# Mutating a nanobody against HypA

A helix-borne methionine sits in the middle of this site on HypA, a nickel metallochaperone for hydrogenase maturation from Pseudomonadota. Polar helix residues flank it, and a glycine-containing loop lies alongside.

Target sequence: MHEAHLMKDFIHKIEQIAVQEKAKKVTSVRVWLGALTNMSSAHFMEHFMQSSVGTIAEGALVETVISTDFLDKNAQNIIIDSLEVDL

Starting nanobody: QVQLVESGGGLVQAGGSLRLSCAASGFTFRITYLWWYRQAPGKEREWVAAIYNGRDNTWYADSVKGRFTISRDNAKNTVYLQMNSLKPEDTAVYYCNVFYRDSDGYLDSYWGQGTQVTVSA

Modelled complex:
Amino acid sequence: MHEAHLMKDFIHKIEQIAVQEKAKKVTSVRVWLGALTNMSSAHFMEHFMQSSVGTIAEGALVETVISTDFLDKNAQNIIIDSLEVDL
Amino acid sequence: QVQLVESGGGLVQAGGSLRLSCAASGFTFRITYLWWYRQAPGKEREWVAAIYNGRDNTWYADSVKGRFTISRDNAKNTVYLQMNSLKPEDTAVYYCNVFYRDSDGYLDSYWGQGTQVTVSA
């Protein structure tokens, strides 16, 4: 699985939501990690911080929830549970 | 000339403390994040801690949380890693680095030379 593609798409999704909400900045992200993504919390946070440089999500706090359900329909996906923003 | 210079490493007994410094100079872009990584002999480089300049946000790998503290002195353009309750497992070369977007928008990085930390039993 291509982690770089998943992270790029994830950051892009965050940017789209932030624009729709007219946010100035994203301050916190809660993310659900599918069991088949093969990402630890630390690994996700490292890649998120790297990929967020220069975007509206730069500097955001990250909270991860890692699924252990390999049969979940979203087992291969990264899902935004919630965003906190500054207006 | 872009430079990241780590210092403060040394030999310390288990349970001891060290304070590492990373001095940054010569960058033409605003450094927003600074990371500490470490690499023990025969192991892959692993992330340790990060700090964001825009807010008082810090992050730590699980293996060091509660023992290490990252901080920044913006006036000196220097980031510190306070390492307490050191264990032999913390023995490694410690590197600081920055990530940035180049003129084409690609993510790139710059690394220091590293400083050795050795923790004896």

The structures were all computed, as was every verdict on whether a mutation helped, hurt or left binding alone, so nothing here was measured. Numbering runs sequentially along each chain and follows no antibody scheme. All mutations were in the nanobody, and each candidate was built on the current lead and compared with it.

## T32I and T58P

In CDR1, T32 hydrogen-bonded to and lay against target E58, while T58 in CDR2 had no steady contact. The pair was predicted to leave binding about the same and was not kept. I32 moved onto target V53, and P58 made no steady contact either. A hydrophobic contact may simply have offset the lost polar one.

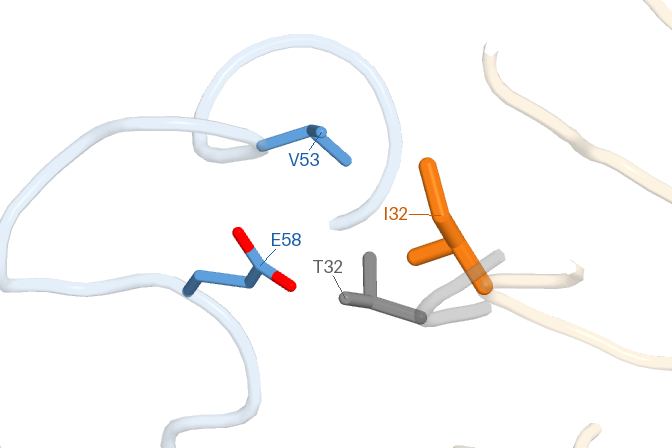
T32I beside target V53 and E58, with the old side chain in gray, the new one in orange and target residues in blue. Each close-up shows one of several predicted models, with close polar atoms joined by dashes; some don't hold up in repeat predictions, and the text doesn't count them.

## W59Y

W59 in CDR2 rested on target M49 and G59. Tyrosine was predicted to bind better, and this candidate became the current lead. Y59 packed against target M45 and M49 and hydrogen-bonded to the backbone of target G59 and A60. It probably suited the spot by offering a ring to the methionines and a hydroxyl to the loop.

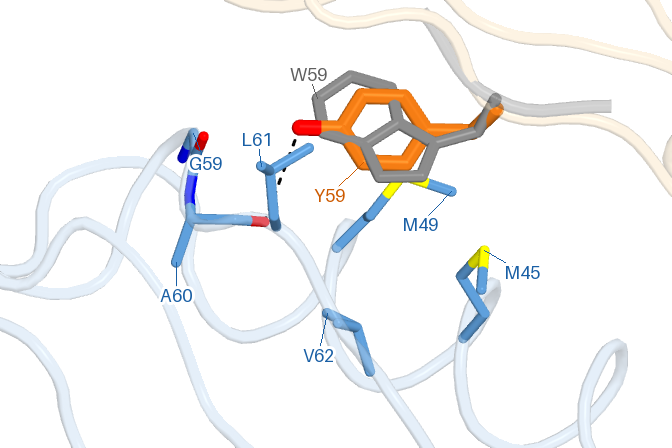
W59Y with target M45, M49, G59 and A60.

## Y33R

Y33 in CDR1 touched target M49, V53 and G59, with hydrogen bonds to target S52 and the G59 backbone. Arginine was computed to be strongly unfavorable and was dropped. No reliable pose emerged, so there were no new contacts to read. A flexible, charged chain plausibly made a poor substitute for a ring on this largely nonpolar patch.

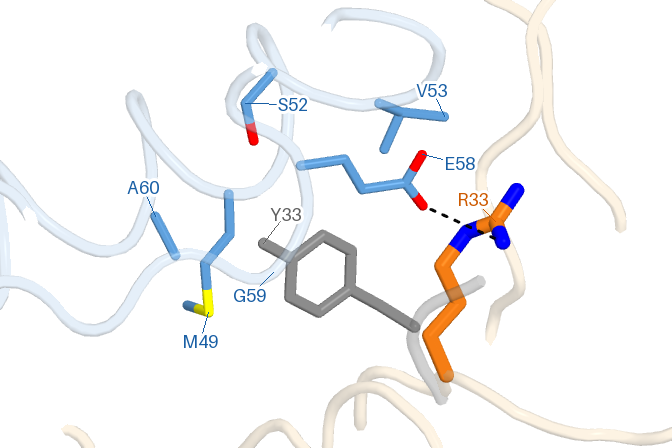
Y33R with target M49, S52, V53 and G59.

## R30H and F99T

R30 in CDR1 had no steady partner, and F99 in CDR3 leaned on target Q50. Together the mutations were predicted to strengthen binding, and both were carried forward. Neither new residue made a steady contact, although nanobody T32 picked up target V53. The contacts did not explain the gain, and neither mutation could claim it alone.

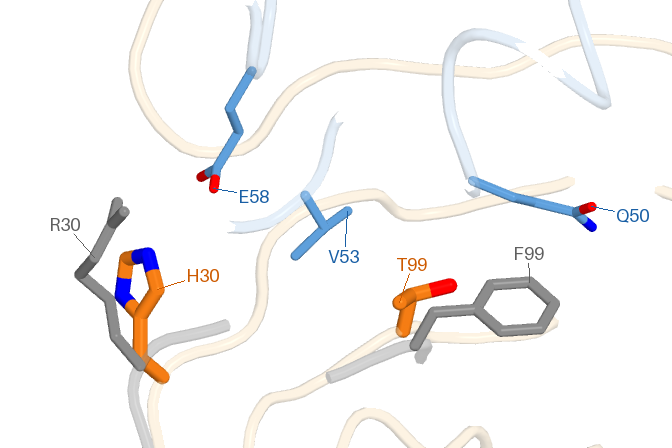
F99T and R30H with target Q50, V53 and E58.

## T99P

T99 had no steady contact in the current lead. Proline here was predicted to weaken binding sharply and was discarded. P99 reached target V53, but nanobody T32 lost that contact and framework Y37 let go of target E46. Proline restricts the backbone and lacks an amide hydrogen, so it may have distorted the base of CDR3.

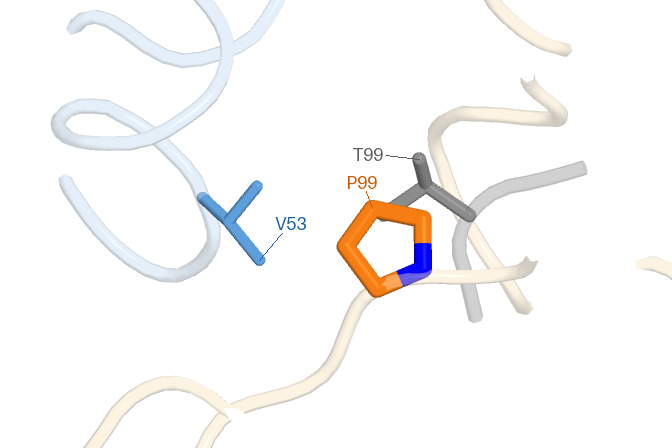
T99P with target V53.

## L107N and S109N

In CDR3, L107 by now lay against target V53, while S109 had no steady partner. The candidate was predicted to bind better and took over as the current lead. N107 stayed on V53 and added a hydrogen bond to its backbone. N109 hydrogen-bonded to target Q50, as did nanobody T99. Small amides likely suited these polar groups, though the two mutations were not separated here.

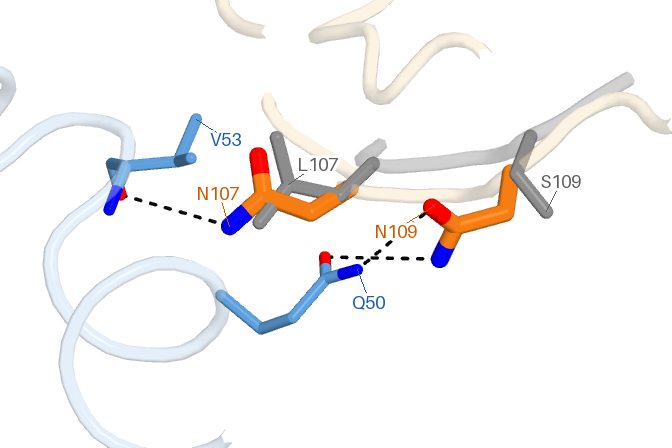
L107N and S109N with target Q50 and V53.

## R55K and Y59R

R55 in CDR2 formed a salt bridge with target D86. Y59 covered target M45, M49, A60 and L61 and bonded to the loop backbone. The combination was computed to be highly unfavorable and was set aside. K55 made no steady contact despite keeping the charge. R59 retained the backbone hydrogen bonds but lost packing on M45 and A60. Either loss could have mattered.

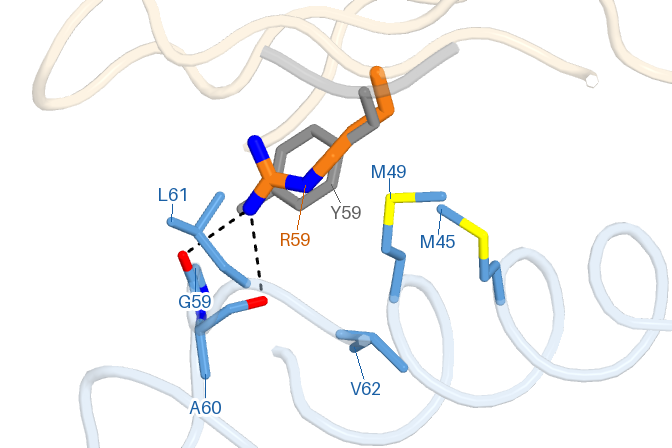
Y59R with target M45, M49, G59, A60 and L61.

## Y52L and R55I

Y52 in CDR2 hydrogen-bonded to target E58 and packed on it and G59, while R55 paired with target D86. Predicted binding was much worse, so the current lead stayed. L52 kept only G59, and I55 had no steady contact. Aliphatic side chains can neither donate a hydrogen bond nor form a salt bridge, which probably left both acids poorly served.

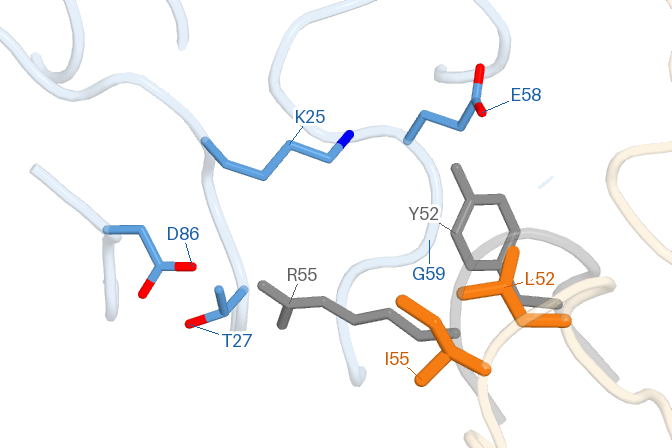
Y52L and R55I with target T27, E58, G59 and D86.

## Y59S

Y59 spanned the target's methionines and the loop around G59 and A60. Serine was predicted to weaken binding and was not adopted. S59 touched only target M49 and made neither backbone hydrogen bond. A hydroxyl apparently was not enough without the ring to position it and fill the space.

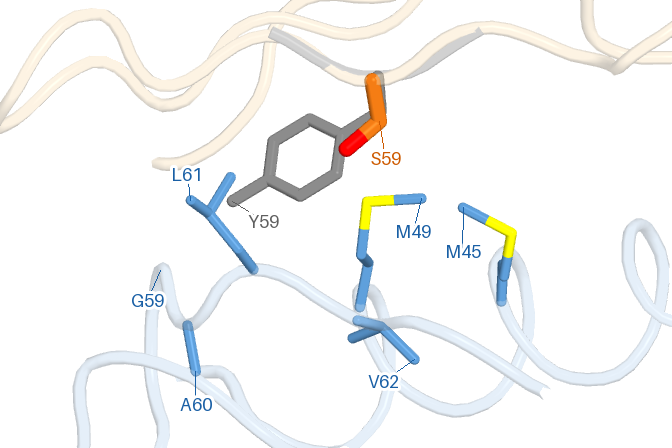
Y59S with target M45, M49, G59 and A60.

## A50L and R101T

A50 in CDR2 only grazed target M49, while R101 in CDR3 lay along target V53 and G54. This candidate was predicted to bind worse and went no further. L50 gained no real packing, T101 just brushed V53, and nanobody Y59 lost its hold on target A60. Threonine may have been too short, or leucine may have disturbed its neighbors.

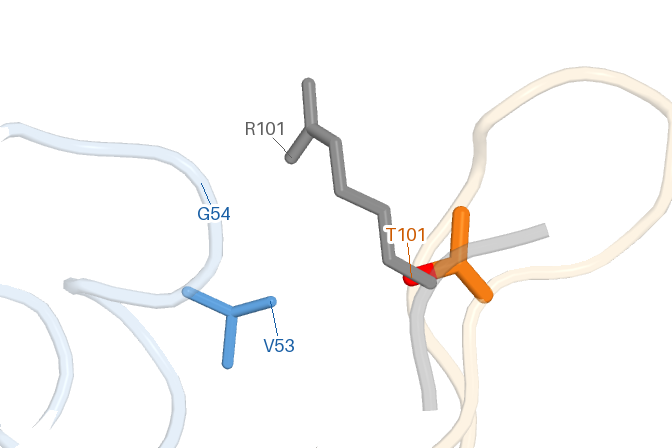
R101T with target V53 and G54.

## T99Y and N109Y

T99 and N109 both hydrogen-bonded to target Q50, and T99 also packed against it. Two tyrosines were predicted to weaken binding greatly, and neither was kept. Y109 still bonded to Q50, but Y99 turned to target V53, which nanobody N107 no longer contacted. The bulky rings may have crowded this part of CDR3.

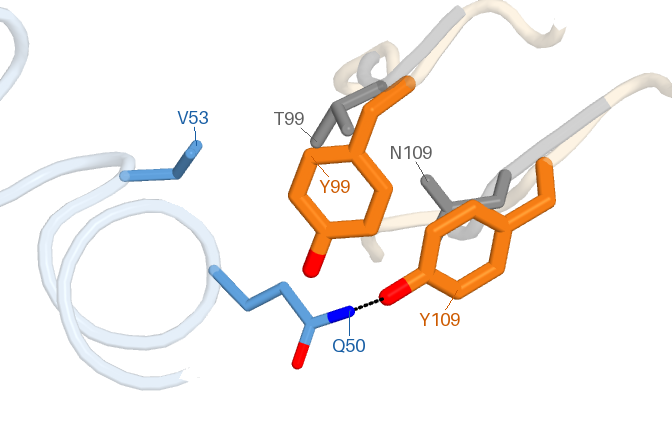
T99Y and N109Y with target Q50 and V53.

## Y59W and N109S

These mutations restored starting residues where Y59 had contacted the target's methionines and loop backbone and N109 had bonded to target Q50. The reversal was computed to be unfavorable and was rejected. W59 still packed widely but made no backbone hydrogen bonds, while both S109 and nanobody T99 lost Q50. The missing polar contacts were the likely cost, consistent with the earlier W59Y result.

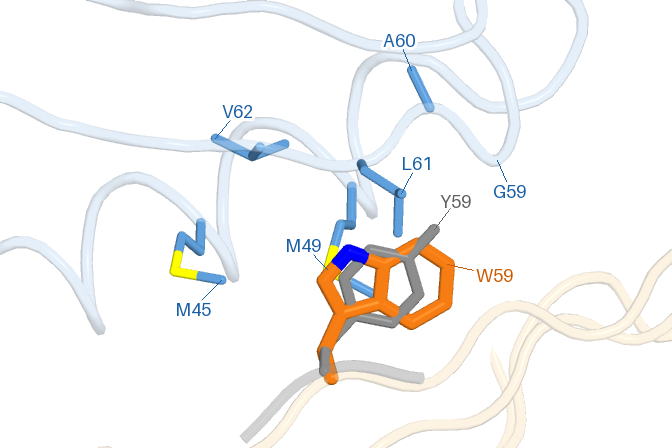
Y59W with target M45, M49, G59 and L61.

## N107D

N107 packed on target V53 and hydrogen-bonded to its backbone. Aspartate was predicted to make little difference, so asparagine stayed. D107 had no steady contact, but nanobody R101 gained a salt bridge with target E58. That may have compensated, or the contacts at 107 may have contributed little.

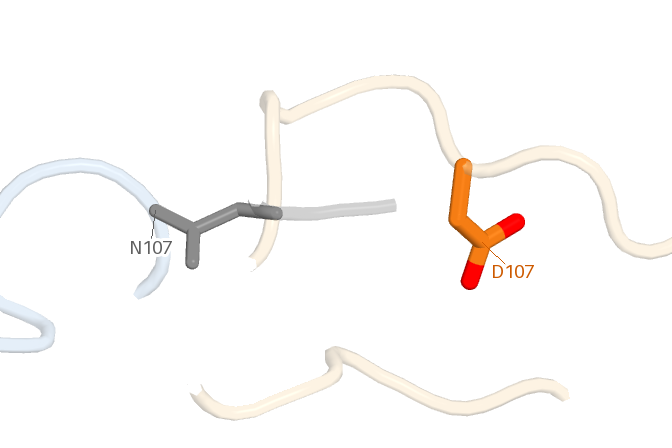
N107D, with the old nanobody laid onto the new pose and no target residue near enough to draw.

## W35Y and R101W

W35 in CDR1 sat against target E46, M49 and Q50, and R101 against target V53 and G54. The pair was predicted to bind far worse and was abandoned. The complex could not be modelled with confidence. A smaller ring on the helix or a bulkier one at the loop could each have spoiled the fit.

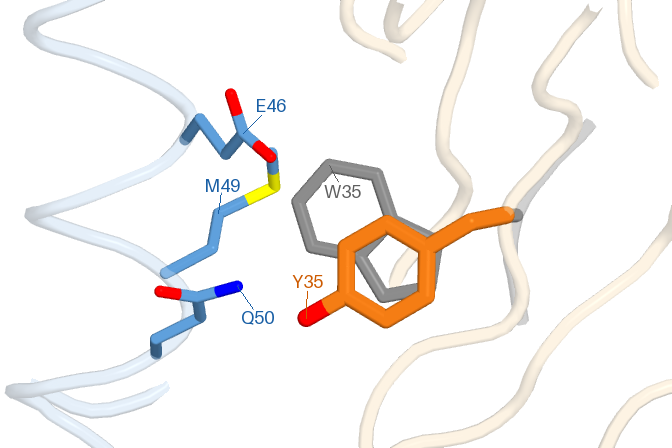
W35Y with target E46, M49 and Q50.

## N57K and T99L

N57 in CDR2 bonded to the backbone of target G59 and touched target L61, while T99 engaged target Q50. These mutations were computed to be very unfavorable and were left behind. No dependable binding geometry was found. Both replaced short polar side chains with larger ones, possibly breaking close hydrogen bonds, but the blame could not be divided.

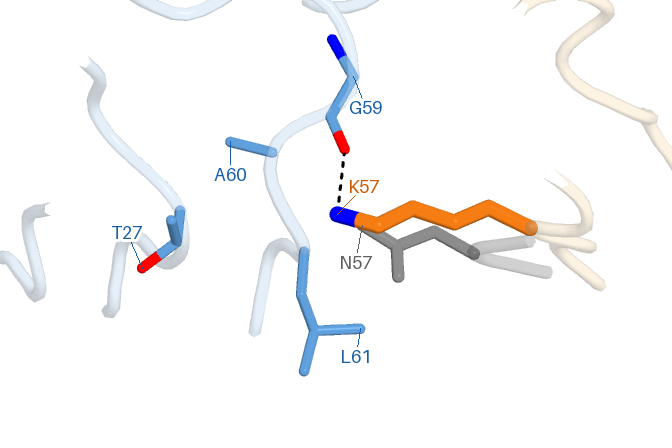
N57K with target T27, G59, A60 and L61.

## H30R and T32V

H30 made only glancing contact with target E58, and T32 packed on target V53 and E58. The pair was predicted to strengthen binding, and both were kept. R30, the starting residue restored, now formed a salt bridge with E58, while V32 preserved threonine's packing. The charge pair was a plausible reason, although valine's more hydrophobic surface may also have helped.

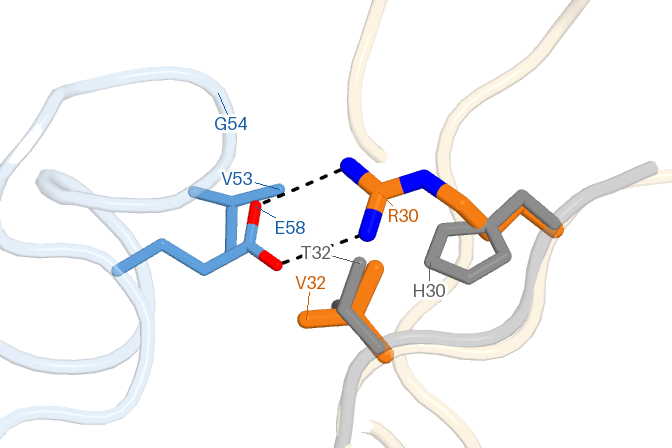
T32V and H30R with target V53, G54 and E58.

## The resulting nanobody

That candidate was the best overall, with a confidently modelled interface and much stronger predicted binding than the start. It carried T32V, W59Y, F99T, L107N and S109N.

Final sequence: QVQLVESGGGLVQAGGSLRLSCAASGFTFRIVYLWWYRQAPGKEREWVAAIYNGRDNTYYADSVKGRFTISRDNAKNTVYLQMNSLKPEDTAVYYCNVTYRDSDGYNDNYWGQGTQVTVSA

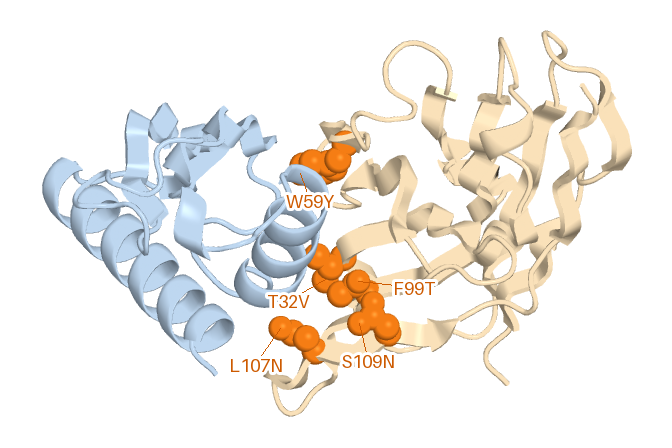
The final complex, with HypA in pale blue, the nanobody in pale orange and side chains that differ from the start as orange spheres.

## What HypA wants from a binder

The predictions favored aromatic cover for the target's helix around M45, E46 and M49, supplied by nanobody Y33, W35, Y37, W47 and Y59. Single mutations made the clearest case for Y33 and Y59, whose tyrosines combined packing with hydrogen bonds to the target's loop backbone. Nanobody N57 bonded to that backbone too.

Around this core, the favored designs met target E58 with R30 and Y52, target D86 with R55, and target Q50 with small polar residues at 99 and 109. Target V53 was covered by V32 and the long chain of R101, while nanobody position 107 tolerated asparagine or aspartate. Most of these preferences came from paired mutations and were less certain.

The predictions argued against arginine at nanobody position 33, serine or tryptophan at 59, and proline at 99. More tentatively, they disfavored bulky residues at 99 and giving up the side chains that paired with the target's acids.